The starting design is a 64-residue minibinder that lays its second helix across the strands and loops of its target, a YdhG-like domain-containing protein from Microbacteriaceae.

Target sequence: MPDQTETFSADERKAMKTRAAELKKRENGDAEVRKIIDVMTDEEQAIALRIHEAILEQVPQLQPKLRYGQPAYYLDGTVLCFFMAASKYKTASSIFGFDDATRVRDGDMWPSSYAIQNLSTADEKRLLDLVKRAAG

Starting binder: MEEKIEILKKAFDENFPEFVEEIREFIDKLGGNATPEQKKSIVEKKVRSFLRPLLILANALLQS

In silico complex, binder last:
């Protein structure tokens, strides 16, 4: 079988190199975010990791990155949503927020952030539906 | 109350220098590829985004 690169045009090879760099950047951000999740409390890890993995799987256009030393998810270089661990900020619950809440608008009202004590499968689905909507 | 205010101050102080460098680098990258109006709009959005977590944190801390 011929080398895969020999069946592609120069333009196709450039696109493949660009995509490979983007995937590497995504892998690096994934690793950075996971390191921070690992130092959260057990309860926070359970919530943050489920959200993190669900976003990476269901919203592949988002890039994970640390912001404020906490998990954040970027669309085309602009932060879309983020997680704030309760233990870091001494809040009653962890928080999942949207940078521009109008992206999750539903008529004349919209959420700006969620306080999360626990994350059921139904809650996870609702949250991911909002993240998908915000991402467009 | 005083402890909650200090949490807010710490979050700002720890993250503001990195934000300033991010803005400086972003403006440098834009160069001649964007109009002054586009640069202003983007910078305003980035400032708003930087402050967003502080607003959410303030609401969560200062209401309790």
């Amino acid at each position: 079988m011929p080398d895969q690169t020999e069946t592609f045009s120069a333009d196709e090879r450039k696109a493949m190199k660009t995509r490979a760099a983007e995937l590497k950047k995504r892998e690096n951000g994934d690793a950075e975010v996971r390191k921070i999740i690992d130092v959260m409390t057990d309860e926070e890890q359970a919530i943050a990791l489920r959200i993190h993995e669900a976003i990476l799987e269901q919203v592949p256009q988002l890039q994970p990155k640390l912001r404020y030393g906490q998990p954040a998810y970027y669309l085309d270089g602009t932060v879309l949503c983020f997680f704030m661990a309760a233990s870091k900020y001494k809040t009653a619950s962890s928080i999942f927020g949207f940078d521009d809440a109008t992206r999750v608008r539903d008529g004349d009202m919209w959420p700006s952030s969620y306080a999360i004590q626990n994350l059921s499968t139904a809650d996870e689905k609702r949250l991911l539906d909002l993240v998908k909507r915000a991402a467009g | 109350m005083e402890e909650k205010i200090e949490i807010l101050k710490k979050a700002f102080d720890e993250n503001f220098p990195e934000f300033v460098e991010e803005i400086r680098e972003f403006i440098d990258k834009l160069g001649g590829n964007a109009t002054p109006e586009q640069k202003k709009s983007i910078v305003e959005k980035k400032v708003r985004s930087f402050l967003r977590p502080l607003l959410i944190l303030a609401n969560a801390l200062l209401q309790s």

On that helix, Pro53 and Ile56 meet a nonpolar patch around target Phe82, while Ser49 and Arg52 form hydrogen bonds around target Asp99. From the first helix, Ile7 reaches target Tyr89 and Asn15 reaches target Tyr68. However plausible they seem, all structures and binding effects here are computed, not measured. Each candidate is made from, and compared with, the best design so far, called the reference.

What happens with P53A and L61R?

Prediction: The candidate comes out behind. In the reference, binder Pro53 sits against target Arg67, Tyr68, Phe82 and Met84, and binder Leu61 against target Thr91. The candidate cannot be placed reliably, so a loss of nonpolar contact is only a possible cause.

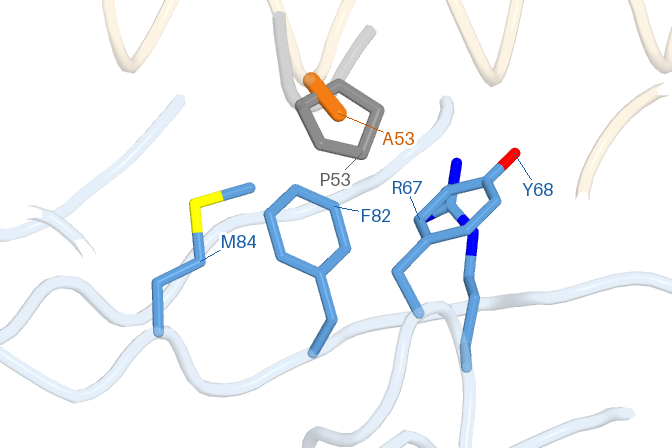
P53A beside target Arg67, Tyr68, Phe82 and Met84, with the old side chain gray, the new one orange and target residues blue. In every panel, a dashed line is a polar contact in that particular model; the description keeps to bonds found in a majority of the models.

How do S49Y, R52I and P53L fare together?

Prediction: The calculation disfavors them. Again no trustworthy binding arrangement emerges. Isoleucine cannot make the side-chain hydrogen bonds that binder Arg52 offers the target backbone, and tyrosine may be too bulky beside target Asp99, but the effects cannot be separated.

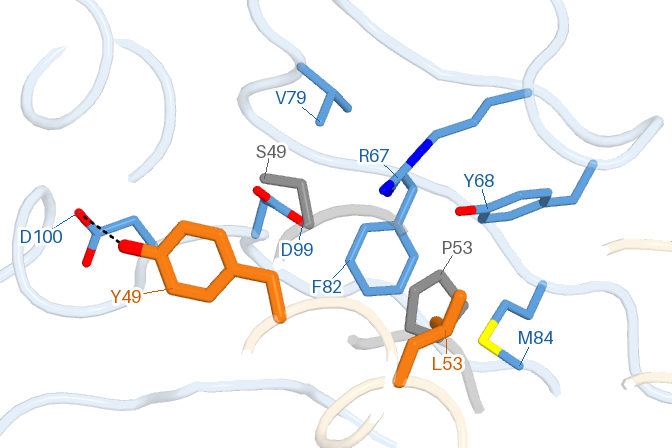
P53L and S49Y near target Arg67, Tyr68, Phe82, Met84 and Asp99.

What do N15D and L61M do?

Prediction: Computed affinity is about the same, and the reference stays. Binder Asp15 still touches target Tyr68 and adds a salt bridge to target Lys88, whereas Met61 loses the leucine's contact with target Thr91. These and other gains and losses may cancel.

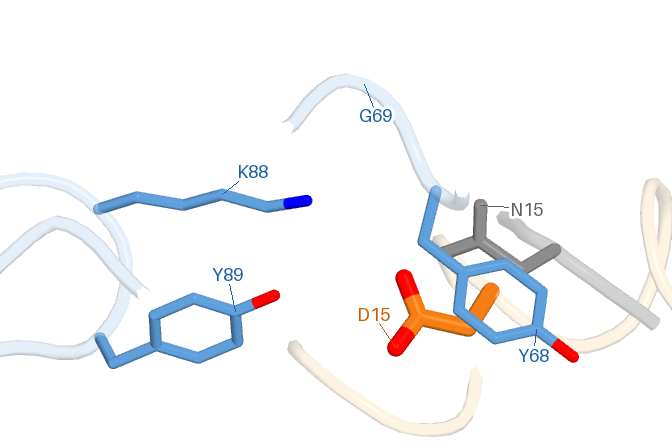
N15D with target Tyr68, Lys88 and Tyr89.

What follows from F16E, R52N and Q63N?

Prediction: This candidate comes out ahead and becomes the reference. Only position 52 steadily contacts the target. Asparagine there gives up the arginine's contacts with target Phe82 and Ser112 but keeps hydrogen bonds to the backbone of target Phe98 and Asp99, suggesting that a short amide suffices. Binder Glu18 also engages target Tyr68, though no single substitution can take the credit.

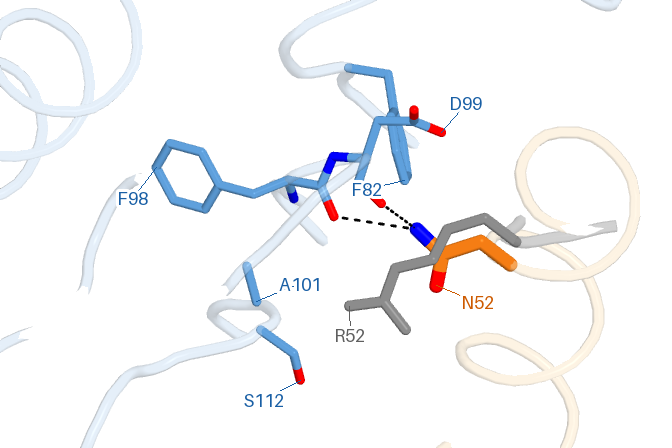
R52N among target Phe82, Phe98, Asp99 and Ser112.

What about P53W alone?

Prediction: Predicted affinity rises sharply, and Trp53 joins the reference. Like the proline, it touches target Tyr68, Phe82 and Met84, but it also reaches target Tyr89. Its broad ring probably fills this largely aromatic pocket more completely, and removing a proline may also help the second helix. Elsewhere, binder Ile7 regains contact with target Tyr89, and binder Glu14 forms a salt bridge with target Lys88.

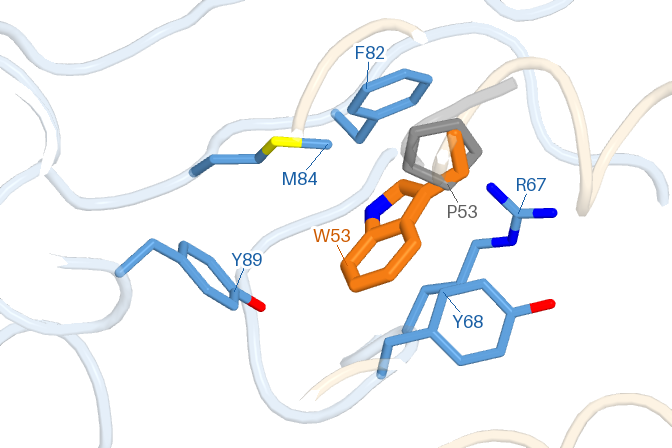
P53W with target Tyr68, Phe82, Met84 and Tyr89.

How does the binder respond to E18R and F50W?

Prediction: The pair is predicted to impair binding and is dropped. Both positions still touch target Tyr68, but Arg18 loses the glutamate's hydrogen bond to that residue's backbone and brings a positive charge near target Lys65. Repulsion is a reasonable explanation, although the bulkier Trp50 or the loss of binder Glu14's salt bridge could contribute.

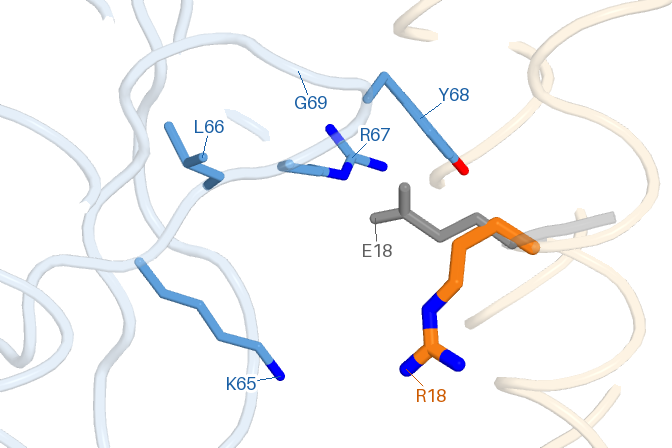
E18R near target Lys65, Arg67 and Tyr68.

Does F19V make a difference?

Prediction: The calculation finds little to choose between them, so the reference keeps Phe19. Valine at this first-helix position still meets target Tyr68, suggesting that the ring is dispensable. Binder Glu14's salt bridge disappears without evident cost.

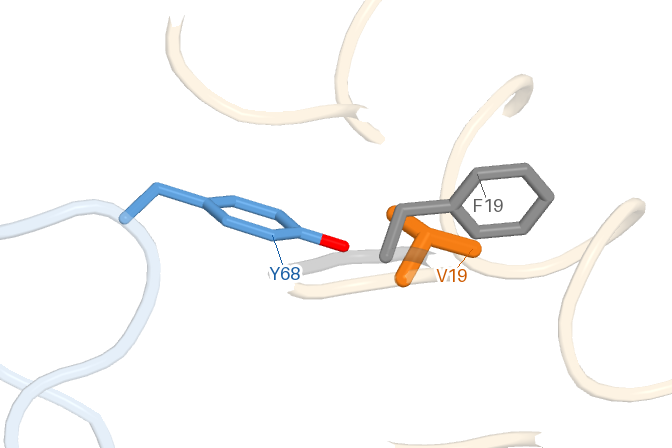
F19V beside target Tyr68.

What is the effect of D13E?

Prediction: Predicted affinity holds roughly level, and Asp13 stays. Neither acidic side chain makes lasting contact with the target from this spot on the first helix. A new contact between binder Ala11 and target Tyr89 brings no clear benefit.

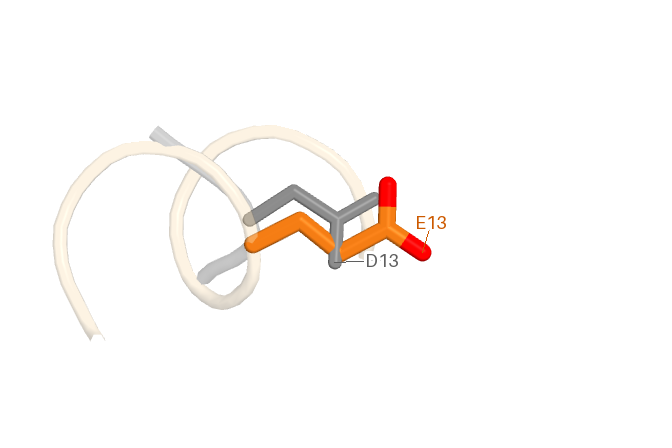
D13E, with no target residue close enough to draw.

Where do F26R and S49I leave the design?

Prediction: It comes out far behind. Binder Ser49 hydrogen-bonds to target Arg67 and Asp99, whereas isoleucine merely rests against Asp99. Putting a hydrocarbon in place of a hydroxyl between charged partners is a likely cost. Position 26 only grazes the target either way, but losing its phenylalanine could affect the binder's own fold.

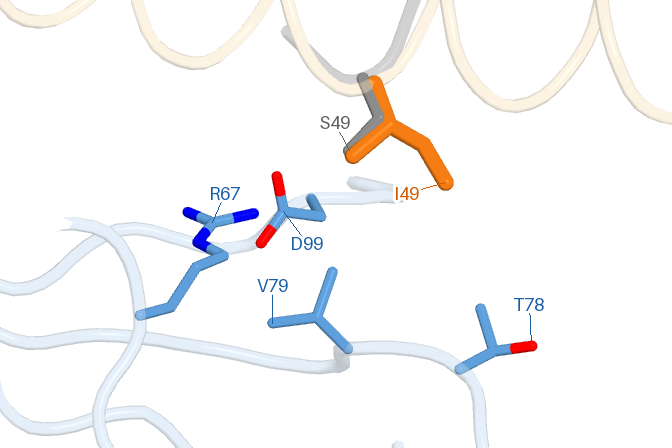
S49I with target Arg67, Thr78, Val79 and Asp99.

What comes of E2K and V20L?

Prediction: The calculation favors them, and both enter the reference. Neither first-helix position has a persistent target contact before or after, and binder Glu14's salt bridge is lost, so the contacts do not explain the gain. Leucine's greater tendency to form helices might play a part.

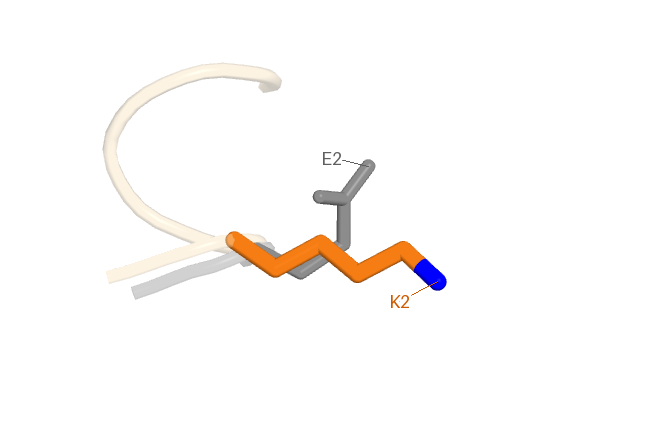
E2K, with no target residue within drawing range.

How do F19M, E25K and P36D compare with the reference?

Prediction: They are predicted to improve binding and are carried forward. Met19 only brushes target Tyr68, which the phenylalanine contacts more fully, while positions 25 and 36, on the first and second helices, stay off the interface. The contacts offer no explanation, and the benefit may lie within the binder.

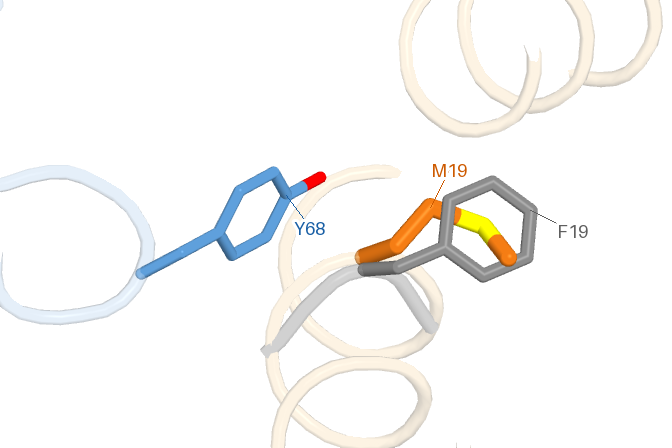
F19M next to target Tyr68.

What if E18Q is combined with W53L?

Prediction: Predicted affinity falls steeply, and the reference stands. Leu53 still touches target Tyr68 and Met84 but no longer reaches Phe82 or Tyr89, probably leaving the pocket underfilled. Gln18 loses the hydrogen bond to the backbone of target Tyr68, and binder Ile7, Ser49 and Phe50 also shed contacts. Both substitutions may share in the decline.

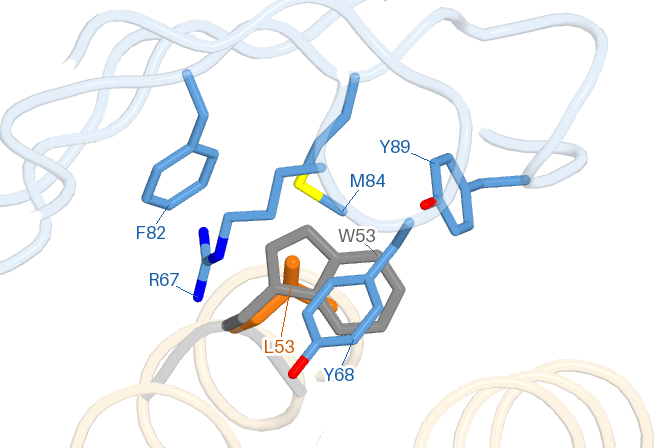
W53L among target Tyr68, Phe82, Met84 and Tyr89.

How do N15T and S41A turn out?

Prediction: The calculation strongly disfavors this candidate. Thr15 lies against target Tyr68 as the asparagine does, and position 41 on the second helix has no stable target contact. Binder Ser64 loses a hydrogen bond to the backbone of target Ala92, but the contacts hardly account for so large a drop.

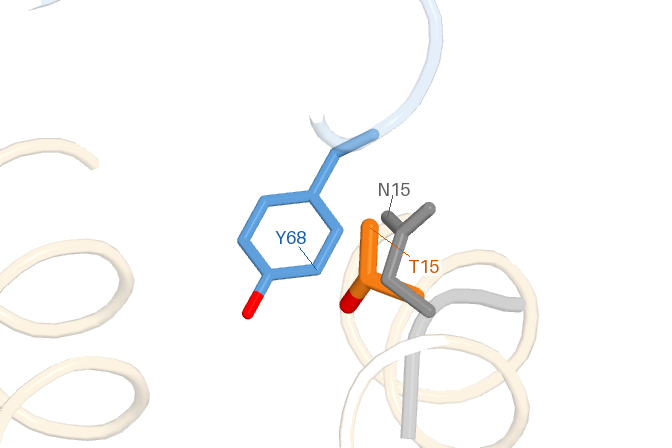
N15T beside target Tyr68.

What results from F26E, F50D and S64R?

Prediction: Together they come out behind. At the binder's tip, Ser64 nestles against target Thr91 and Ala92 and bonds to the latter's backbone, whereas arginine only skims Ala92. Asp50 trades an aromatic contact with target Tyr68 for a hydrogen bond, and Glu26 loses a marginal contact. The new polar bonds, including one from binder Lys45 to target Thr78, apparently fail to compensate.

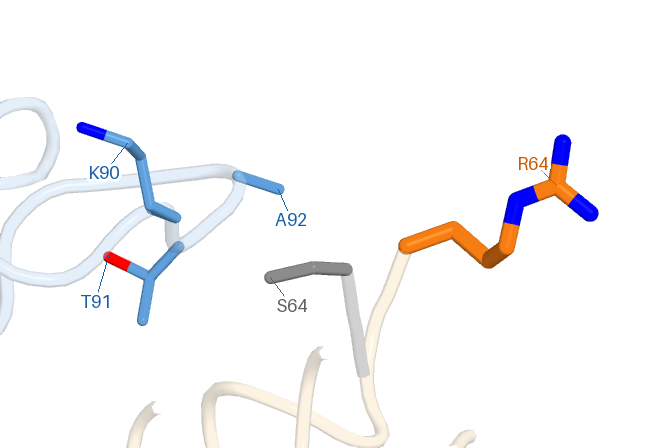
S64R near target Lys90, Thr91 and Ala92.

What changes with E22Q and A60Y?

Prediction: Modelled affinity falls, so neither is kept. Binder Ala60 fits against target Thr91 and Ile95. Tyrosine keeps Ile95, reaches target Ala115 and hydrogen-bonds to target Ser113, but loses Thr91, while binder Ser64 loses its own Thr91 contact and its bond to target Ala92. The large ring may displace the end of the helix. Position 22 remains peripheral, though its contribution cannot be excluded.

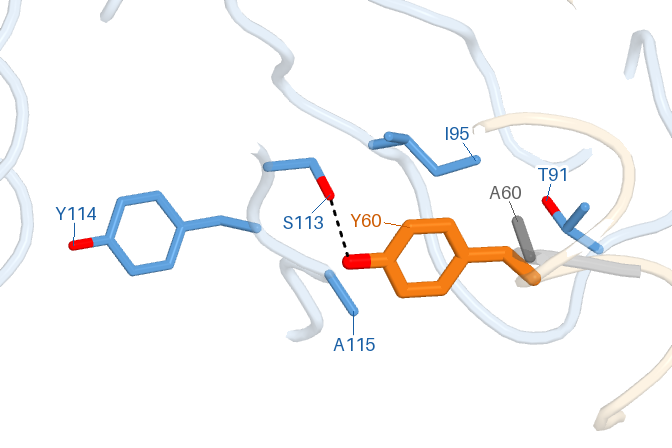
A60Y with target Thr91, Ile95, Ser113 and Ala115.

What does R48G do on its own?

Prediction: It is predicted to impair binding, and Arg48 stays. Neither residue holds a steady contact with the target, so the cause is probably indirect. Flexible glycine may loosen the second helix just before binder Ser49.

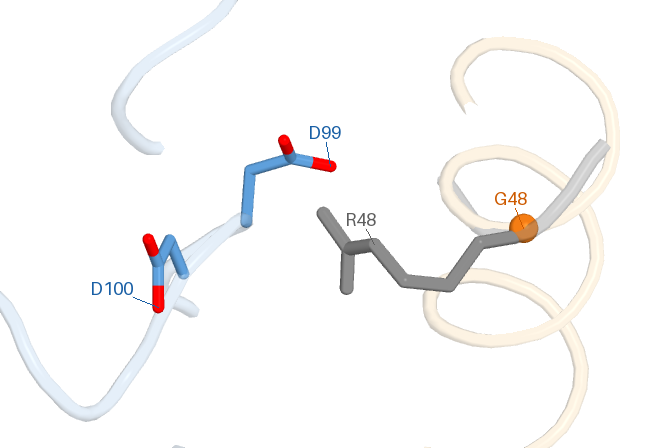
R48G near target Asp99 and Asp100.

Which design is best overall?

It is the reference carrying E2K, F16E, F19M, V20L, E25K, P36D, R52N, P53W and Q63N. It comes out far ahead of the start in the prediction, with a confidently modelled interface.

Final binder: MKEKIEILKKAFDENEPEMLEEIRKFIDKLGGNATDEQKKSIVEKKVRSFLNWLLILANALLNS

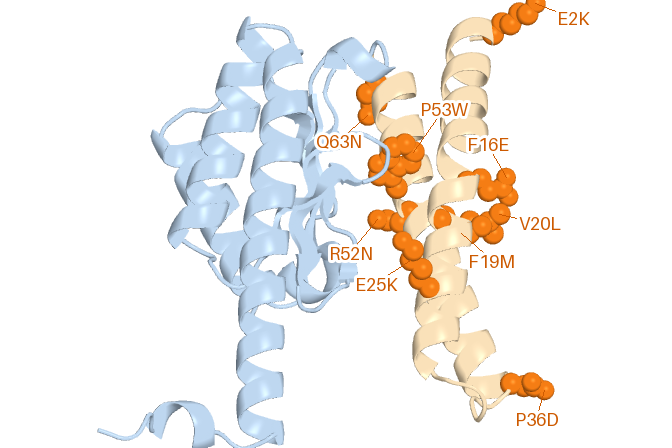
The whole final complex, with the target pale blue, the binder pale orange and side chains that differ from the start as orange spheres.

What does this target want from a binder?

Above all, the predictions favor a large aromatic side chain at binder position 53, where tryptophan spans target Tyr68, Phe82, Met84 and Tyr89. This is the only gain traced to a single substitution. Binder Ile7, Phe50, Ile56, Leu57 and Leu61 extend the nonpolar surface.

Around it, the favored designs use short polar or acidic side chains. Binder Ser49 bonds to target Arg67 and Asp99, binder Asn15 lies against target Tyr68, and binder Glu18, Asn52 and Ser64 bond to the target backbone at Tyr68, Phe98 and Ala92, respectively. A small alanine at position 60 appears to keep the binder's tip seated.

The predictions argue against glycine at 48 and, less certainly because these substitutions come in groups, against alanine or leucine at 53, bulky residues at 49, 60 or 64, arginine or glutamine at 18, and threonine at 15. They also favor some candidates that add no contact at all, which suggests that the binder's own helices deserve attention alongside the interface.